Student: How does a binder grip a site where charged side chains surround a few hydrophobic ones? The target is an acylphosphatase from Bacteroidota: MRKSFNIIVAGKVQGVWFRSSTLRKASDLTIVGWVRNCENGNVEIHAEGEEMDLELFVEWCKVGPELARVDDITVSEAKEVRCDDFLIANKSIG

The starting nanobody, numbered sequentially along its chain, is: EVQLVESGGGLVQPGGSLRLSCAASGRTSSILNMAWFRQAPGQEREFVAGILLSVGKNLYADSVRGRFTNSRDNSKNTLYLQMNSLRAEDTAVYYCAANVDKYEYSIKNEEKMDYWGQGTLVTVSS

Tutor: The site spans a helix and neighboring strands, so burying its hydrophobic parts must be balanced against satisfying its charges and backbone. Every structure and verdict on binding here is computed, not measured. Each candidate is compared with the template, the best design so far.

Student: What does S106M in CDR3 do?

Tutor: The calculation strongly disfavors it. Ser106 hydrogen-bonds to target Thr74 and rests against it, whereas methionine yields no reliable complex. A longer side chain without a hydroxyl may not fit beside this strand.

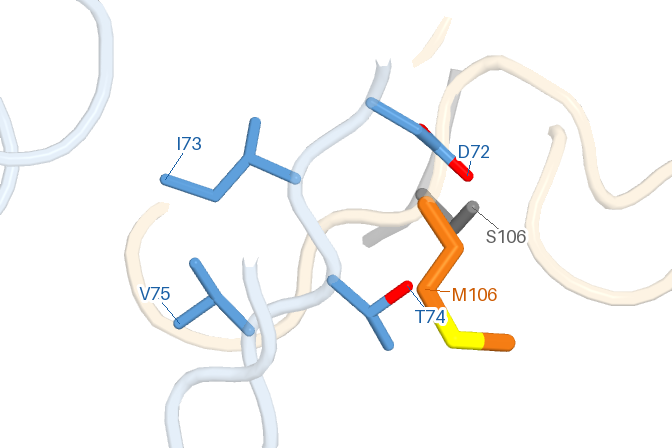
S106M overlaid on the template pose near target Asp72 to Val75, with the old side chain gray, the new orange and target residues blue. Here and below, any dashes link polar atoms that lie close in one sampled model; the discussion ignores those that don't recur across predictions.

Student: And K57R in CDR2 with Y103F in CDR3?

Tutor: That candidate comes out behind in the prediction. Arg57 hydrogen-bonds to the backbone of target Val70, a residue lysine only leans on. Phe103 keeps touching target Phe5 and Glu51 but loses tyrosine's Lys3 contact and its bonds to Glu51 and the Glu77 backbone. Those losses may outweigh the gain.

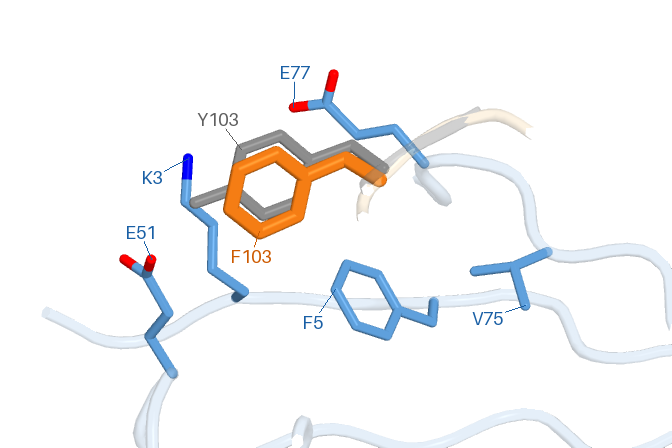
Y103F with target Lys3, Phe5, Glu51 and Glu77.

Student: What about V55T, K102T and S106T?

Tutor: They fall far behind in the prediction, with no dependable pose. The substitutions remove Val55's packing on target Lys62 and Val63 and Lys102's salt bridges to target Glu51 and Glu55, and add a branch at 106. Any could be responsible.

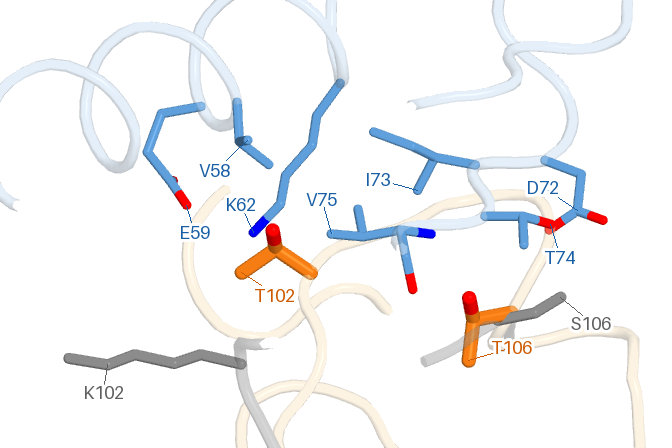
K102T and S106T overlaid near target Glu59, Lys62 and Thr74.

Student: How do L52F, Y105F and I107L fare?

Tutor: The calculation favors them, and all three enter the template. Phe52 keeps leucine's contacts with target Lys62 and Ile73. Phe105 retains tyrosine's packing and backbone bond at target Val75 and also reaches Val58, Lys62 and Ile73. Leu107's backbone bonds to target Asp72, which isoleucine only grazes. A ring without a hydroxyl plausibly settles better between helix and strand, though the credit is shared.

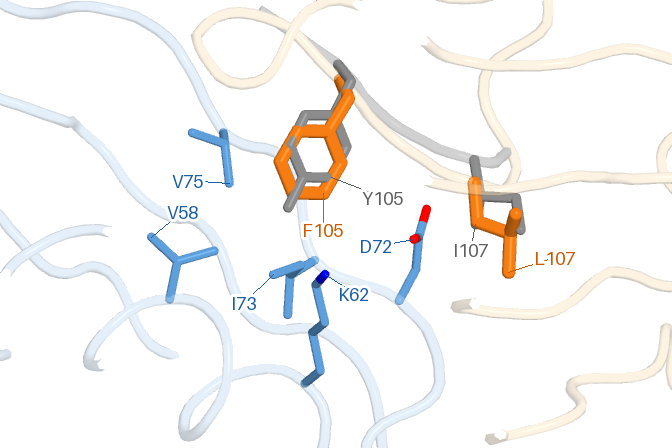
Y105F and I107L with target Val58, Lys62, Asp72, Ile73 and Val75.

Student: Then F52Y with Y103R?

Tutor: The prediction is about level, so the template stays. Tyr52 trades packing on target Ile73 for hydrogen bonds to its backbone and to Asp72. Arg103 gains a salt bridge to target Glu77 but sits near the like charge of Lys3, while binder Lys102 loses its bridge to target Glu51. These may cancel.

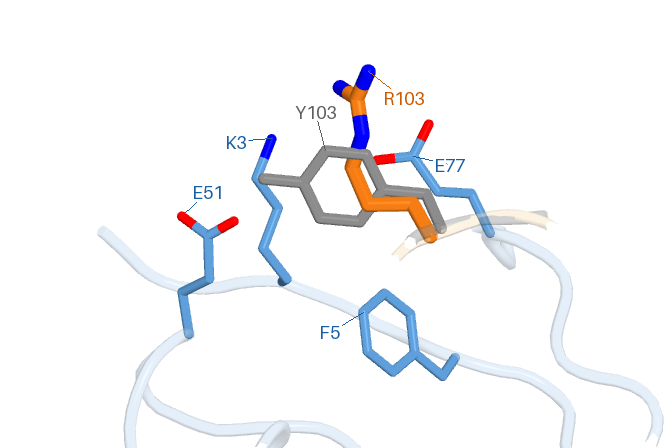
Y103R with target Lys3, Phe5, Glu51 and Glu77.

Student: What of S54R with K57G?

Tutor: The pair is heavily disfavored by the calculation, and its placement is uncertain. In the template, Ser54 hydrogen-bonds to target Glu59 and Lys62, and Lys57 to the backbone of target Lys62 and Val70. Glycine has no side chain to do that, but this candidate alone cannot separate the substitutions.

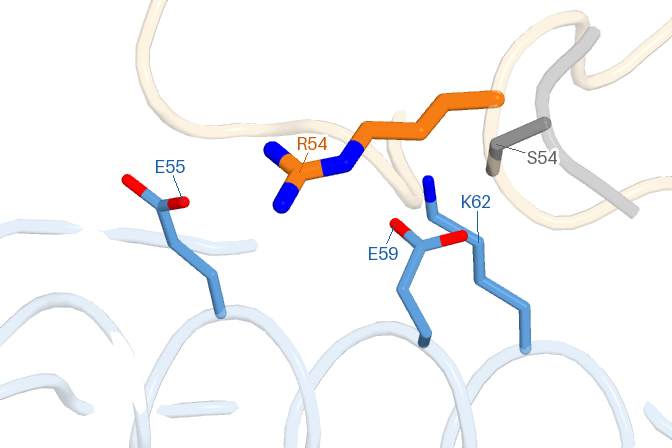
S54R overlaid near target Glu55, Glu59 and Lys62.

Student: Suppose we take F52W and S54A?

Tutor: They trail in the prediction. Trp52 touches the same target residues as phenylalanine, while Ala54 loses serine's hydrogen bonds and only brushes target Glu59. Binder residues 55, 102 and 106 also shed contacts, suggesting a looser fit.

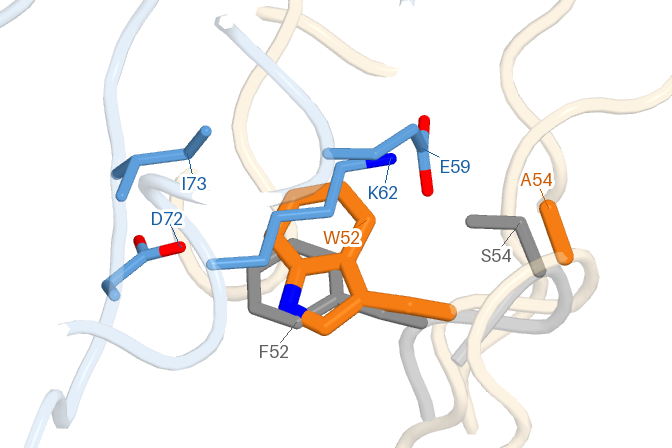
F52W and S54A with target Glu59, Lys62, Asp72 and Ile73.

Student: And K57Y, S106Q and K108R?

Tutor: The calculation disfavors them sharply and finds no trustworthy pose. They alter Lys57's bonds to the target backbone, Ser106's bonds to target Asp72 and Thr74, and Lys108's contacts with target Asp71 and Asp72. Crowding at 106 is one possible cause.

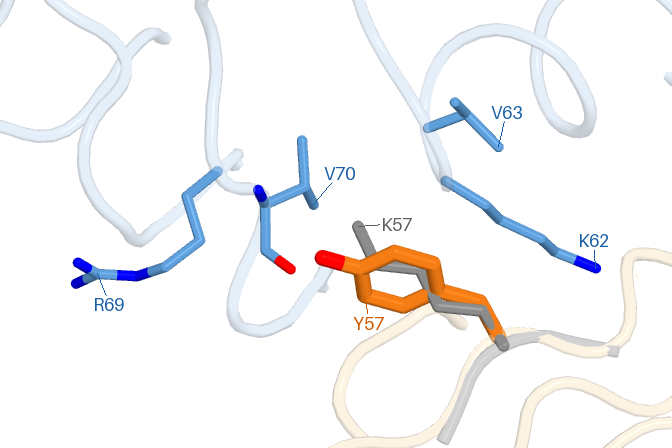
K57Y overlaid near target Lys62, Val63, Arg69 and Val70.

Student: What does S54R do alone?

Tutor: It comes out ahead in the prediction and joins the template. Arginine gives up serine's hydrogen bonds and lies against target Glu59, where positive charge may help, although no salt bridge appears. Binder Val55 now reaches Glu59 too, and Asn33 in CDR1 bonds to target Lys62, while binder Ser106 loses its bond to target Thr74. This points to K57G as the liability in the earlier pair.

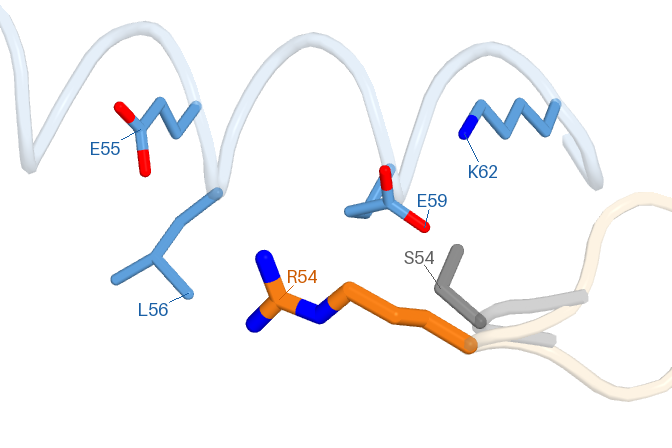
S54R with target Glu55, Leu56, Glu59 and Lys62.

Student: How about Y103Q, F105L and L107K?

Tutor: This candidate lands far behind in the prediction, without a credible pose. It removes Tyr103's ring from target Phe5 and Phe105's from the hydrophobic patch, and puts a charge at 107. Lost packing is a reasonable guess.

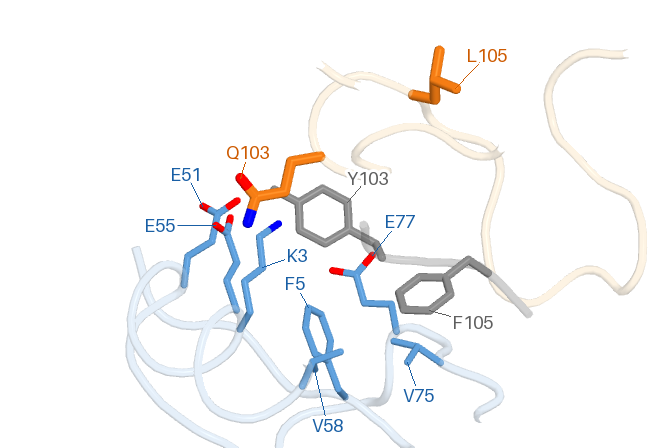
Y103Q and F105L overlaid near target Phe5, Glu51, Val58 and Val75.

Student: And F52E with S106Q?

Tutor: The calculation goes strongly against them, leaving the pose unresolved. Glutamate might seem to suit target Lys62, but it replaces a ring packed there and brings negative charge toward an acidic surface. Glutamine also enlarges residue 106 beside target Asp72 and Thr74.

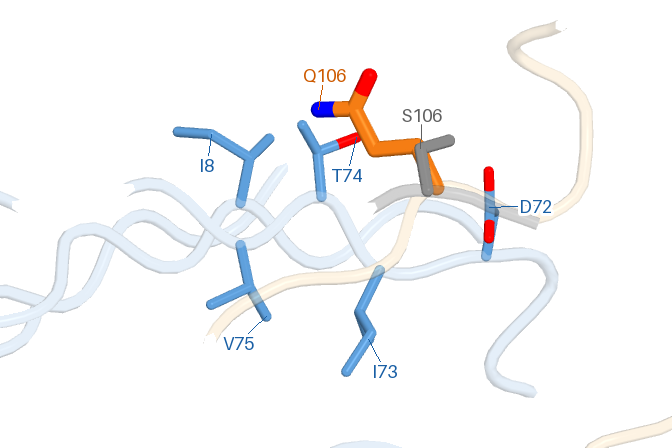
S106Q overlaid near target Ile8 and Asp72 to Val75.

Student: What happens with N33G, K57Q and F105W?

Tutor: They are greatly disfavored, with no convincing complex predicted. Glycine cannot make Asn33's side-chain bond to target Lys62, glutamine is shorter than Lys57 and uncharged, and tryptophan may overfill Phe105's space. Their effects cannot be separated.

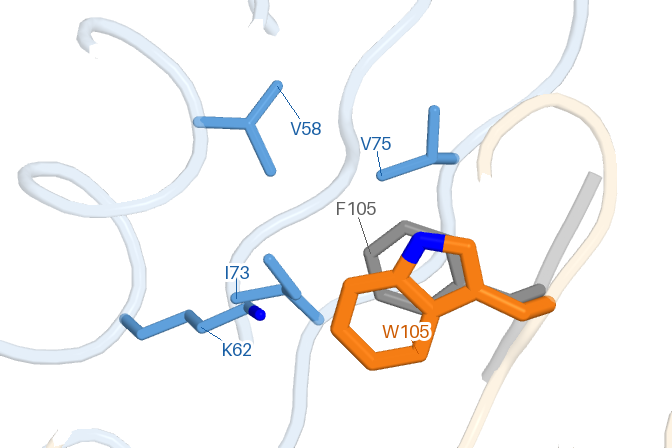
F105W overlaid near target Val58, Lys62, Ile73 and Val75.

Student: What about R54Y, L59K and F105S?

Tutor: The prediction puts them far behind. Tyr54 still packs against target Glu59, and Lys59 keeps leucine's contact with target Asp71 while adding a bond to the Val70 backbone. But Ser105 touches only target Ile73, and binder Lys57 loses its bonds to the target backbone. Uncovering the hydrophobic patch probably contributes.

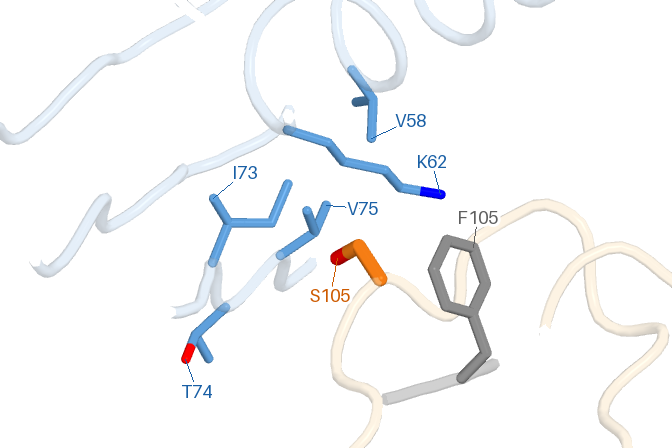
F105S with target Val58, Lys62, Ile73 and Val75, the old binder laid onto the new pose.

Student: And V55Y by itself?

Tutor: It is strongly disfavored by the calculation, and no pose is reliable. Val55 nestles against Glu59, Lys62 and Val63 on the target helix, where tyrosine is probably too bulky.

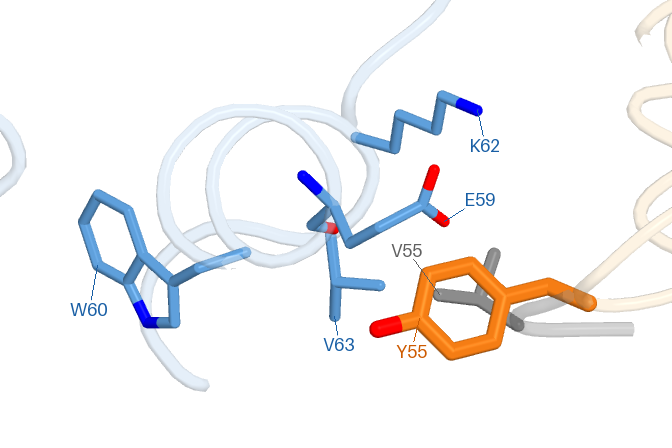
V55Y overlaid near target Glu59, Trp60, Lys62 and Val63.

Student: How does K108R fare alone?

Tutor: The prediction is essentially unchanged, and lysine stays. Arginine preserves the contacts with target Asp71 and Asp72 and adds packing on Asp71. Either positive side chain seems to suit these aspartates, so K57Y or S106Q more likely explains the earlier triple's result.

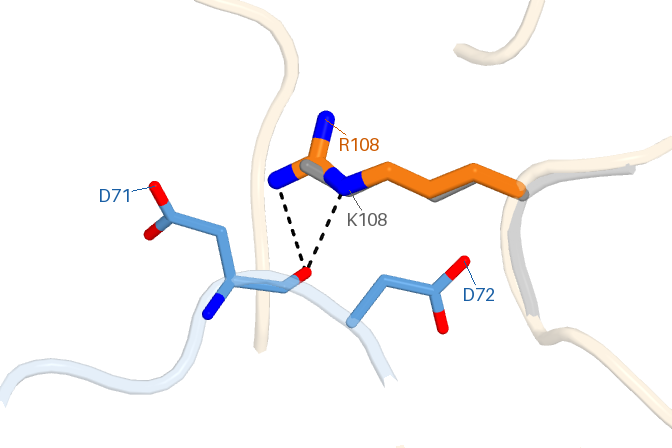
K108R with target Asp71 and Asp72.

Student: What of L59I with Y103R?

Tutor: The calculation favors the pair, and both are carried forward. Ile59 rests on target Asp71 as leucine does. Arg103 keeps the Phe5 packing and Glu77 backbone bond on the target but drops tyrosine's contacts with Lys3 and Glu51. Binder Lys102 again loses its bridge to target Glu51. The contacts do not explain the gain.

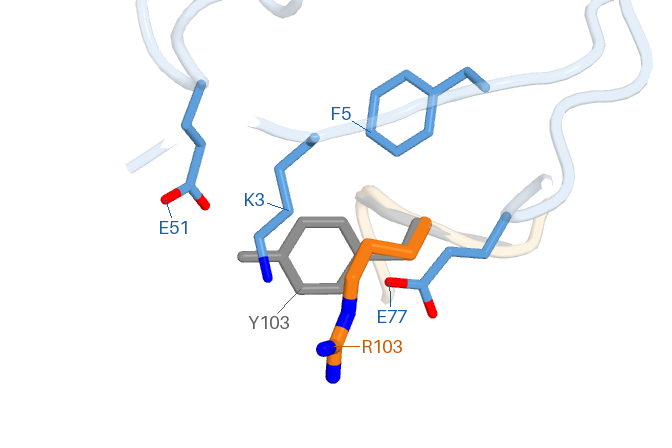
Y103R with target Lys3, Phe5, Glu51 and Glu77.

Student: And F52W, R54N and S106R?

Tutor: They come out far behind, with no secure pose predicted. Tryptophan enlarges the ring against target Lys62 and Ile73, asparagine removes the positive charge beside target Glu59, and arginine may crowd the strand at target Thr74.

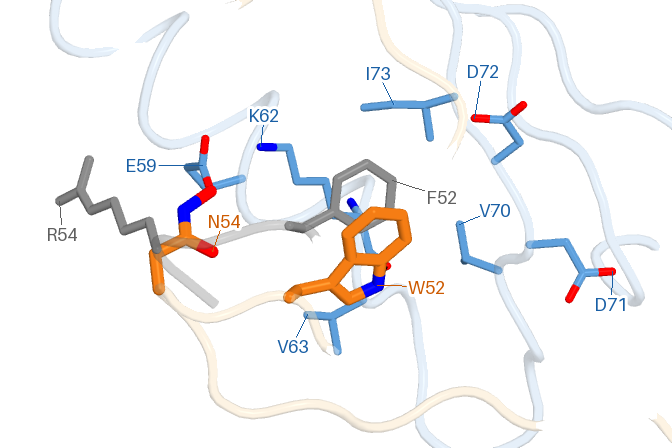
F52W and R54N overlaid near target Glu59, Lys62 and Ile73.

Student: What about K102H, F105V and S106K?

Tutor: The calculation heavily disfavors them and cannot place the binder with confidence. Mostly neutral histidine is a poor stand-in for Lys102's salt bridge to target Glu55, valine offers less surface than Phe105, and lysine is much longer than Ser106. Each may contribute.

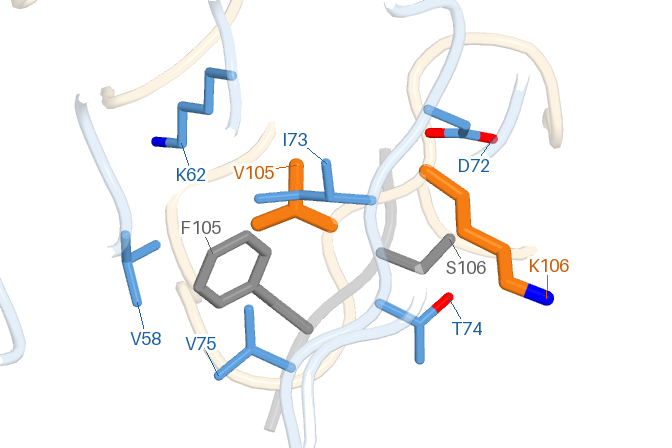
F105V and S106K overlaid near target Val58, Lys62, Ile73 and Thr74.

Student: Which design is best overall?

Tutor: The template carrying L52F, S54R, L59I, Y103R, Y105F and I107L. It comes out far ahead of the start in the prediction, with a confidently modelled interface: EVQLVESGGGLVQPGGSLRLSCAASGRTSSILNMAWFRQAPGQEREFVAGIFLRVGKNIYADSVRGRFTNSRDNSKNTLYLQMNSLRAEDTAVYYCAANVDKREFSLKNEEKMDYWGQGTLVTVSS

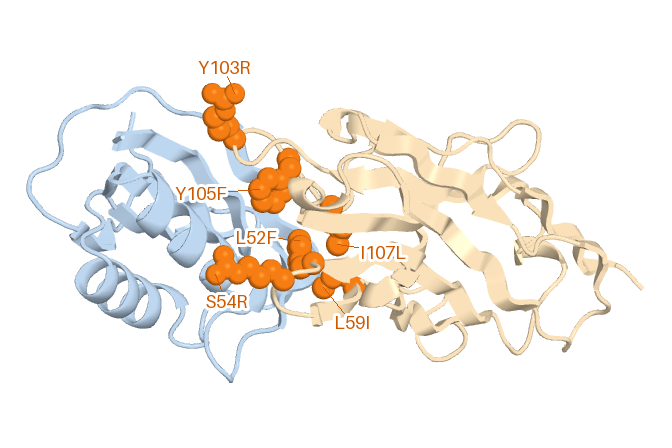
The final complex, target pale blue and binder pale orange, with side chains that differ from the start as orange spheres.

Student: So what does this target want from a binder?

Tutor: The predictions favor a CDR3 that pairs its backbone with the target strand at Val75 and Glu77, and sets phenylalanine at binder position 105 against target Val58, Lys62, Ile73 and Val75. In CDR2, they favor phenylalanine at 52, compact valine at 55, and lysine at 57 reaching the target backbone. Positive side chains suit the acidic rim: binder Arg54 by target Glu59, binder Lys102 by target Glu55, and lysine or arginine at 108 by the aspartates. Arginine also fits at 103, against target Phe5.

They argue against bulk at 55, glycine at 57 and anything larger than serine at 106, where only methionine is examined alone. Shrinking or enlarging Phe105 also looks risky, though that evidence comes entirely from combined substitutions.